User: The target is thiamine biosynthesis protein ThiS from Planctomycetaceae: MPRVCFTPNLQKLIEIHEYSVQGETVAAALDEVFARQPELRSYILDDQKRLRRHINIFLDGELARGTEPLKTPVGMDTEIYVMQALSGG

The starting binder is a nanobody, numbered sequentially along its chain: QVQLVESGGGLVQPGGRLRLSCAASGFTYKIFQTQWYRQSPGTERELVAAIINGSDKTDYGDSVKGRFTISRDNAKTTVYLEMNSLKPEDTATYYCSAIARTTEYWGRGTQVTVSS

Predicted structure:
């Protein structure tokens, strides 16, 4: 099963930091996490259902690049890391 | 063994410049983000600068913005902090930190002293 893991800055906001999920894309995997923890959605996605600017996705250790990281395919053994980057304002 | 080793600290006059290096070794997973923190006696650690691996995204603390630059080498094994227009209030121990997967790793720090 794909896994969704949160990096240290996001771990401060939630009690459970790792989720085994279903889904064939990053978005589908995150939707299953949001079904279990609805409050996470607003930290990760904006009102337009896009990834918030300070959120980065790493897949098996590589930054998910491009304009639509949420559409990136994931496999059965993919580790999805959701990282909040630091912001100085 | 995972290691972060800072270097390049020292004594410098106000208005001077220094370049700090953070060399990473022993990581079996890719580093997601590297950052510099600093701490003066009697204060809390503060973020100085951060850089995300795999992009050109950087971030800076307000007190150093415009004076300090974080960068990385082409092999992405060393991260630099270029410090210009140094002030006495920049005197601190500077720590390198890295995020890999779910863990944050720390170096031992390097001293920077800005004094006449």
């Amino acid at each position: 099963m794909p896994r969704v893991c949160f990096t240290p800055n996001l771990q401060k906001l939630i009690e459970i930091h790792e989720y085994s999920v279903q889904g064939e894309t990053v978005a589908a995997a995150l939707d299953e996490v949001f079904a279990r923890q609805p409050e996470l959605r607003s930290y990760i996605l904006d009102d337009q259902k896009r990834l918030r600017r300070h959120i980065n996705i790493f897949l098996d250790g590589e930054l998910a690049r491009g304009t639509e990281p949420l559409k990136t395919p994931v496999g059965m053994d993919t580790e999805i890391y959701v990282m909040q980057a630091l912001s100085g304002g | 063994q995972v290691q972060l080793v800072e270097s390049g600290g020292g004594l410098v006059q106000p208005g001077g410049r220094l370049r700090l290096s953070c060399a990473a070794s022993g990581f079996t997973y890719k580093i997601f983000q590297t950052q510099w923190y600093r701490q003066s006696p009697g204060t809390e650690r503060e973020l100085v600068a951060a850089i995300i691996n795999g992009s050109d995204k950087t971030d800076y603390g307000d007190s150093v913005k415009g004076r300090f630059t974080i960068s990385r080498d082409n092999a992405k094994t060393t991260v630099y902090l270029e410090m210009n227009s140094l002030k006495p209030e920049d005197t601190a121990t500077y720590y390198c930190s890295a995020i890999a997967r779910t863990t944050e790793y720390w170096g031992r720090g390097t001293q920077v002293t800005v004094s006449s």

All structures and effects on binding here come from prediction, not from laboratory measurement.

What does T103F in CDR3 do?

Advisor: It is predicted to be harmless but brings no gain, so the starting design remains the reference. Threonine and phenylalanine both only graze target P8.

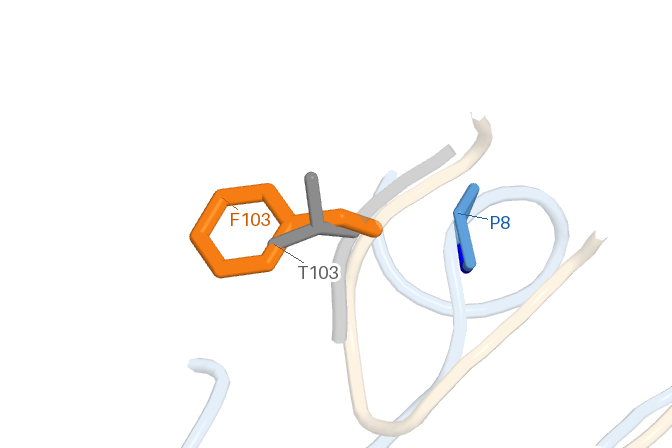
T103F beside target P8, with the old side chain gray, the new one orange and the target blue. Only one of the repeated predictions is pictured each time, with dashes for its possible hydrogen bonds; the text follows the consensus of the predictions, so the two can differ.

User: What about G54T with D59N in CDR2?

Advisor: The modelled interaction gets weaker. Binder position 54 loses its backbone hydrogen bond to target R65. Binder D59 hydrogen-bonds to the backbone of target S87 and G88, whereas asparagine bonds to that of L86. Binder F32 also loses its packing against target M83.

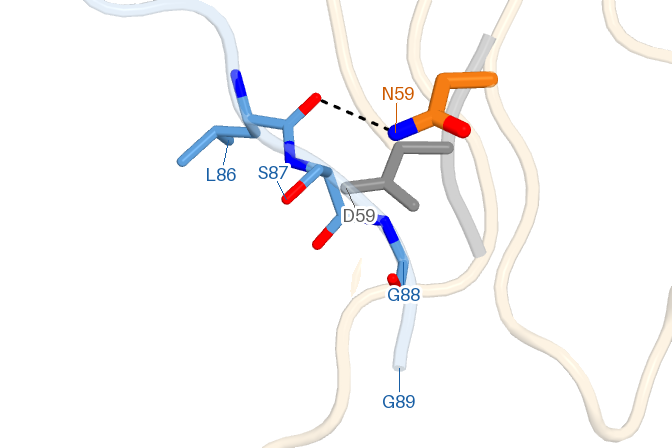
D59N with target L86, S87, G88 and G89.

User: And K30R with F32W in CDR1?

Advisor: Predicted affinity decreases sharply, and the mutant cannot be placed reliably. In the reference, binder K30 forms a salt bridge with target E62, and binder F32 nestles among target T7, F58, G61, Y81 and M83. Arginine keeps the charge, but tryptophan may be too large.

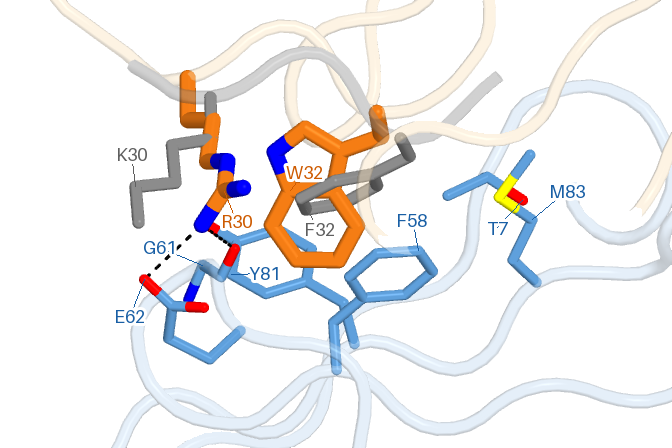
K30R and F32W with target T7, F58, G61, E62, Y81 and M83.

User: How does K30E with G54D fare?

Advisor: It is predicted to impair binding severely, leaving no trustworthy complex. Glutamate would put like charges where binder K30 pairs with target E62, and aspartate may disturb the backbone bond to target R65. Either could be responsible.

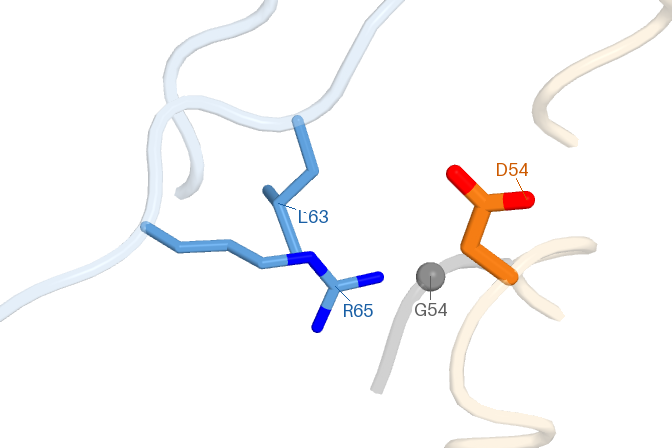
G54D with target L63 and R65.

User: What happens with I52V in CDR2 and E104K in CDR3?

Advisor: Predicted affinity increases, and this mutant becomes the reference. The smaller valine keeps contact with target M83 and trades A85 for L86. Binder E104 only brushes target P8, while lysine donates a hydrogen bond to the backbone of target G88. Both may help hold the target's tail, though their shares cannot be separated.

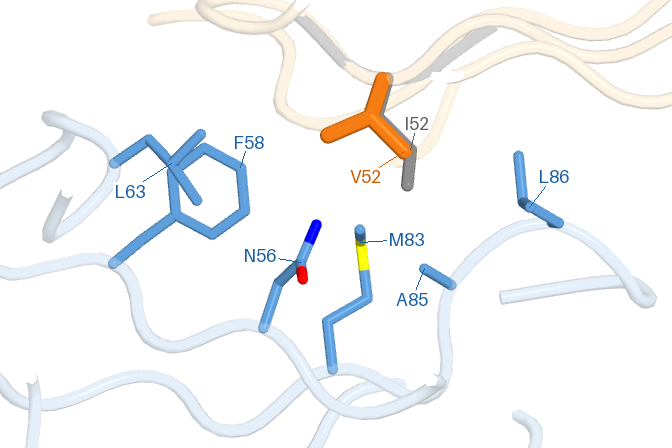
I52V with target residues including M83, A85 and L86.

User: What about V52F with T102S in CDR3?

Advisor: The modelled interaction gets much weaker, with no dependable placement. Phenylalanine may crowd target M83 and L86, where valine fits. Binder T102 rests against target Y81 and bonds through its backbone to target Q11; serine could keep that bond but has less surface for packing.

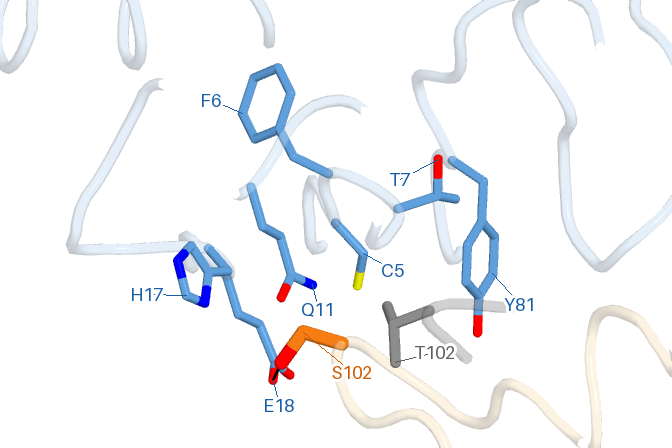
T102S with target residues including Q11 and Y81.

User: And R101I alone, in CDR3?

Advisor: It is predicted to be very harmful, and the binder's position becomes uncertain. Binder R101, although near the like charge of target R3, forms a salt bridge with target E79 and both packs against and hydrogen-bonds to target Y81. Isoleucine lacks that reach and polarity, which probably explains the loss.

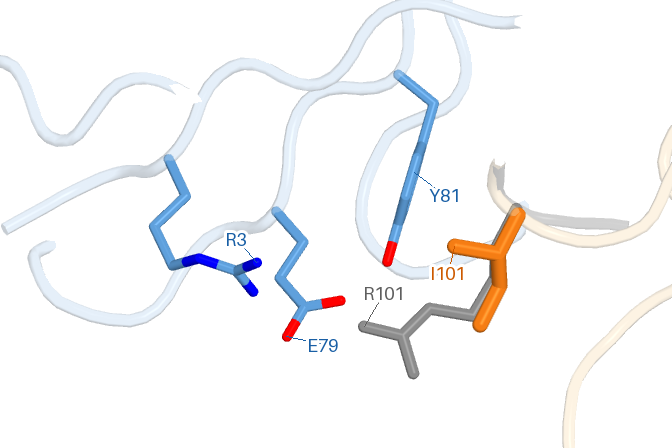
R101I with target R3, E79 and Y81.

User: What does K57E in CDR2 do?

Advisor: It is predicted to improve binding and joins the reference. Lysine only skims target R53, N56 and L86, whereas glutamate settles against L86. That packing may explain the gain, and a negative charge may also sit more comfortably near target R53.

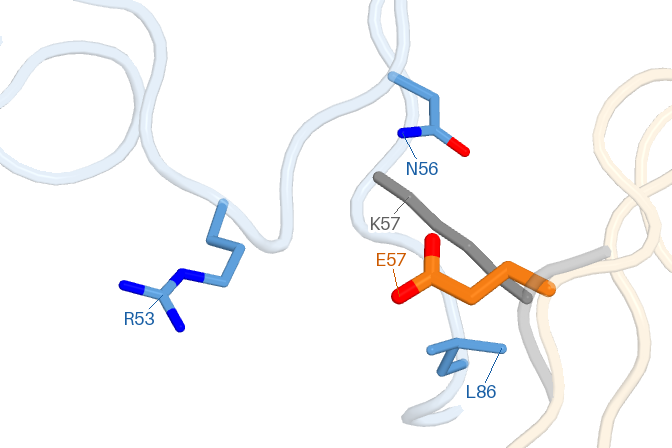
K57E with target R53, N56 and L86.

User: How about A50V in CDR2 with T102K?

Advisor: Predicted affinity decreases steeply, and no reliable arrangement emerges. Binder A50 lies against target L86, and binder T102 against target Y81. Both replacements are bigger, so crowding at either site is plausible.

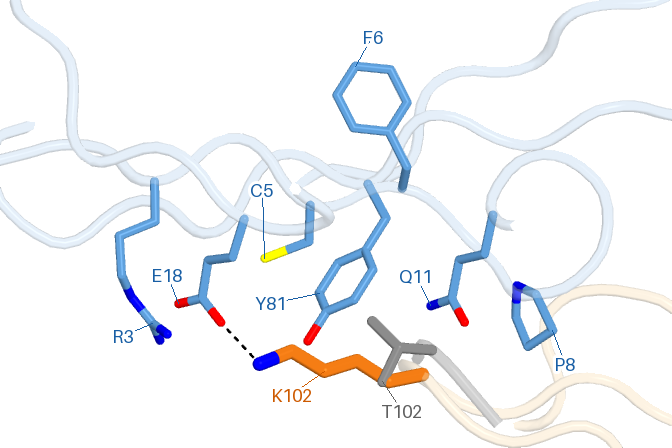
T102K with target residues including Q11 and Y81.

User: What comes of R101P with K104Y?

Advisor: The pair is predicted to be very harmful. Proline still touches target Y81 but cannot hydrogen-bond to it. Tyrosine leans on target P8, giving up lysine's bond to target G88. Binder I99 and T102 also lose their packing against target P8 and Y81, respectively, suggesting that CDR3 shifts.

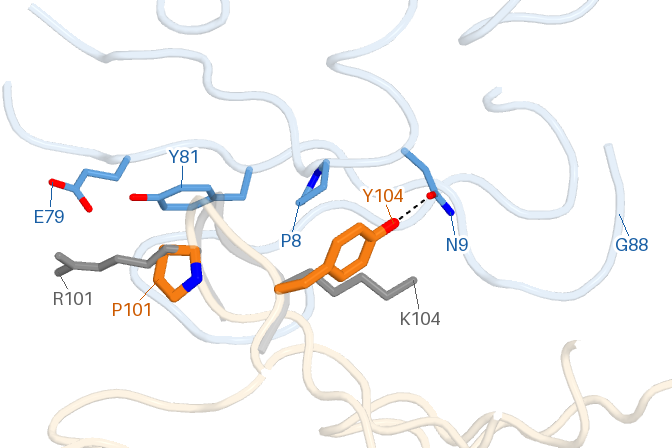
R101P and K104Y with target P8, N9, E79, Y81 and G88.

User: And V52P with G54S?

Advisor: The modelled interaction gets far weaker, without a credible bound structure. Valine's packing against target M83 and L86 and glycine's backbone bond to target R65 may depend on a CDR2 shape that rigid proline, or the loss of flexible glycine, disfavors.

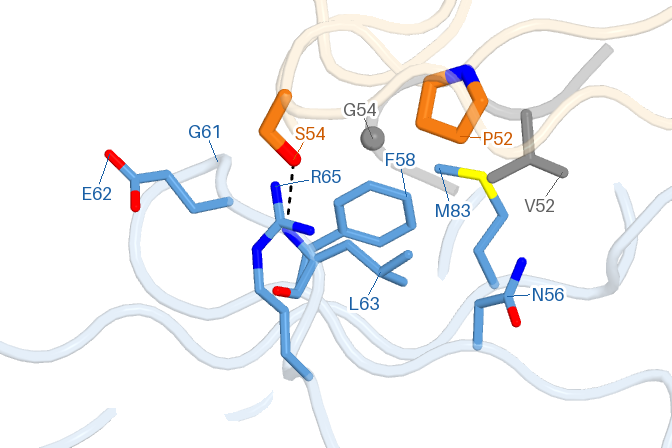
V52P and G54S with target residues including R65 and M83.

User: What about F32Y with A50L?

Advisor: These substitutions are predicted to impair binding greatly, and the new contacts are uncertain. Tyrosine brings a hydroxyl into the largely nonpolar patch around target F58, Y81 and M83. Leucine adds bulk where alanine already meets target L86. Either might spoil the fit.

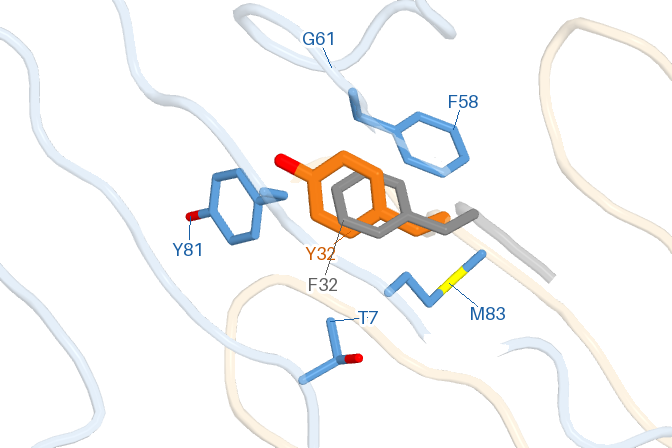
F32Y with target T7, F58, G61, Y81 and M83.

User: How does V52T do with I99K in CDR3?

Advisor: Predicted affinity decreases greatly, with no convincing placement. Binder I99 packs against target T7, P8, M83 and G89, so lysine could bury a charge there. Threonine resembles valine in shape but would bring polarity beside target M83 and L86.

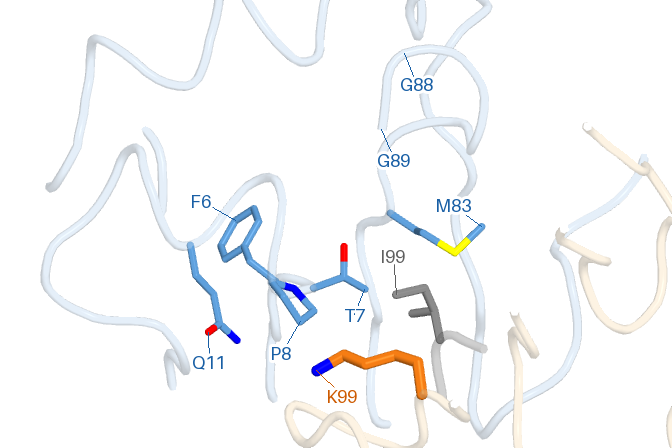
I99K with target residues including T7, P8, M83 and G89.

User: What does T102F do alone?

Advisor: The modelled interaction gets weaker. Phenylalanine keeps the contacts with target Q11 and Y81 and adds packing against C5 and E18, while binder Q35 loses contact with target G88. The local contacts do not explain the decline, though the ring may nudge the binder away from the tail.

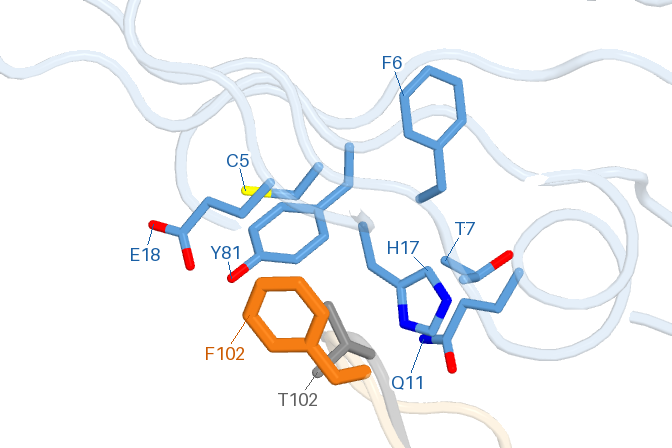
T102F with target residues including C5, Q11, E18 and Y81.

User: And G54I with R101Y?

Advisor: This mutant is predicted to be very harmful to binding and has no well-defined position. Branched isoleucine may strain the backbone that bonds to target R65, and tyrosine may not reproduce arginine's packing and hydrogen bond with target Y81.

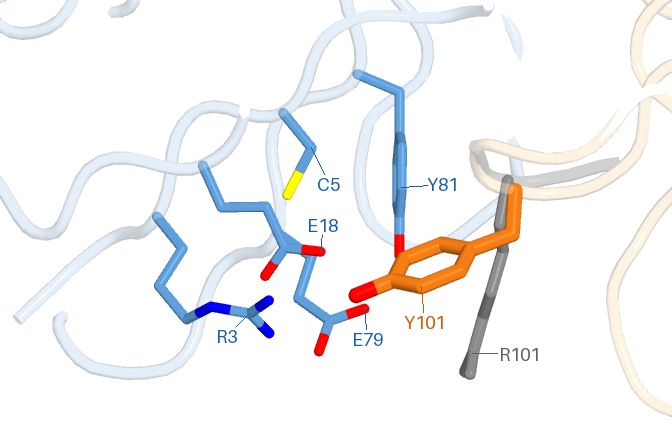
R101Y laid onto the reference pose, with target R3, C5, E18, E79 and Y81.

User: What about E57K with K104E?

Advisor: Predicted affinity decreases sharply. Restoring these starting residues removes the packing against target L86 and the bond to target G88: lysine just brushes target N56, and glutamate rests on target P8. Binder Q35 and L47 also let go of target G88 and S87, which suggests that the grip on the tail matters.

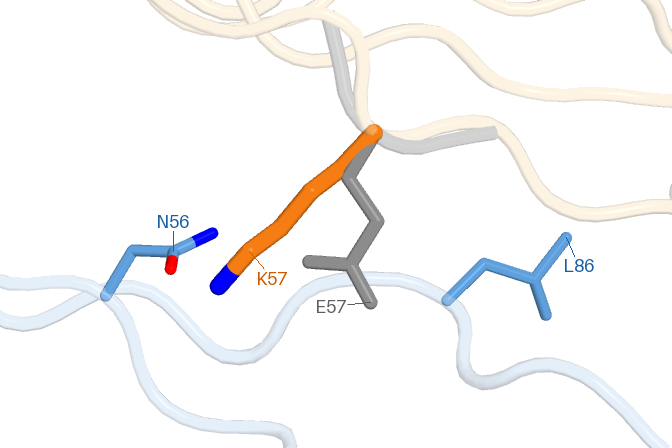
E57K with target N56 and L86.

User: What happens with N53L in CDR2 and T103D?

Advisor: The pair is predicted to be helpful and is carried into the reference. Binder N53 only grazes target F58 and L63, and leucine makes no lasting contact. Aspartate, like threonine, hardly reaches target P8. The contacts do not explain this gain.

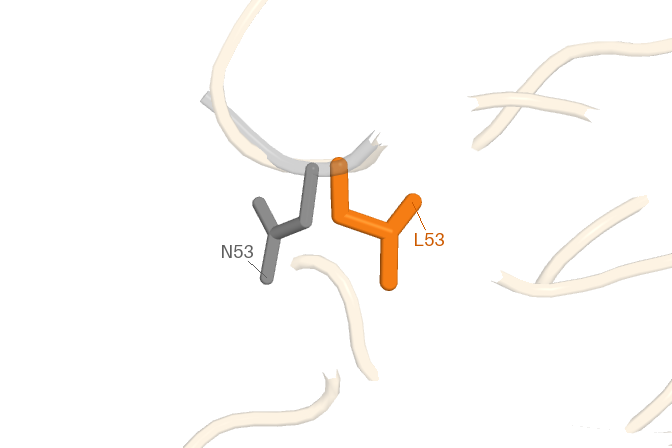
N53L, with no target residue close enough to be drawn.

User: How does F32P fare?

Advisor: The modelled interaction gets much weaker, and the binder cannot be positioned with confidence. Proline removes the ring that spans target T7, F58, G61, Y81 and M83, probably leaving a gap, and may also distort CDR1.

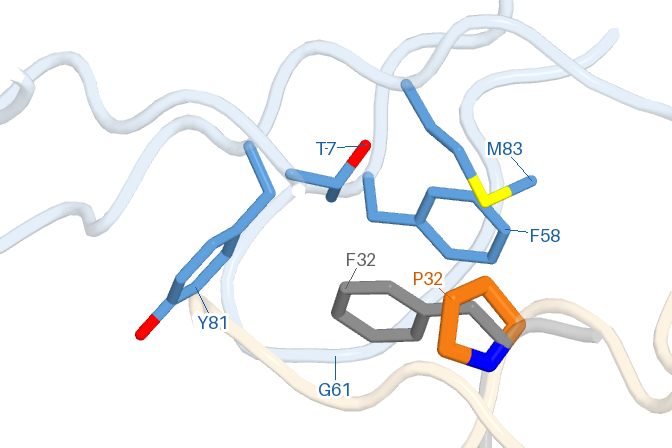
F32P laid onto the reference pose, with target T7, F58, G61, Y81 and M83.

User: And F32V with S55G in CDR2?

Advisor: They are predicted to impair binding severely, again without a reliable complex. Valine probably underfills phenylalanine's site. Binder S55 only skims target L63 and R65, but glycine could loosen the loop, so neither substitution can be singled out.

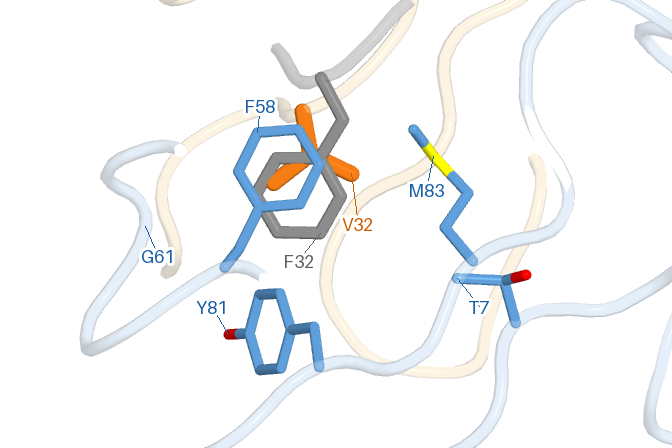
F32V with target T7, F58, G61, Y81 and M83.

User: Which design comes out best overall?

Advisor: The one carrying I52V, N53L, K57E, T103D and E104K. Its modelled interaction is far stronger than the starting design's, and its interface is confidently predicted.

Its sequence is: QVQLVESGGGLVQPGGRLRLSCAASGFTYKIFQTQWYRQSPGTERELVAAIVLGSDETDYGDSVKGRFTISRDNAKTTVYLEMNSLKPEDTATYYCSAIARTDKYWGRGTQVTVSS

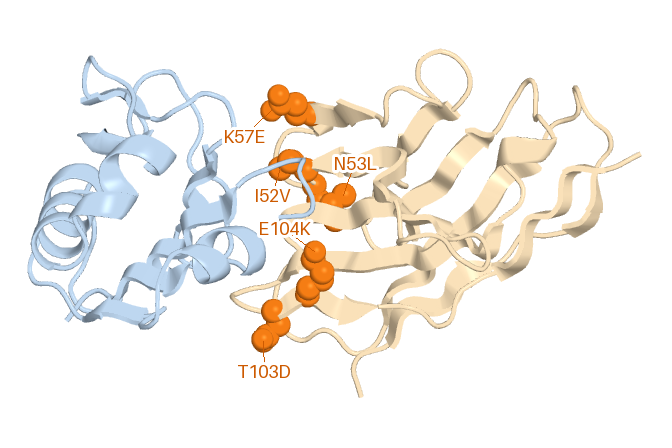
The final complex, with the target pale blue, the binder pale orange and side chains that differ from the start as orange spheres.

User: What does this target want from a binder?

Advisor: The predictions favor closely fitting nonpolar side chains: phenylalanine at binder position 32 against target F58, Y81 and M83, and isoleucine at 99 against target T7, P8 and M83. Around these, they favor binder K30 opposite target E62, glycine at 54 with its backbone bonded to target R65, and long, polar R101 and compact T102 against target Y81.

They also favor holding the target's tail. Binder A50 and V52, both small, and E57 and D59, both acidic, surround target L86, while binder Q33 and K104 hydrogen-bond to the tail's backbone.

They disfavor proline at binder position 32, isoleucine at 101 and phenylalanine at 102. Paired substitutions suggest, less certainly, avoiding other replacements at 32, extra bulk at 50 or 52, any side chain at 54, a negative charge at 30 and a charge at 99.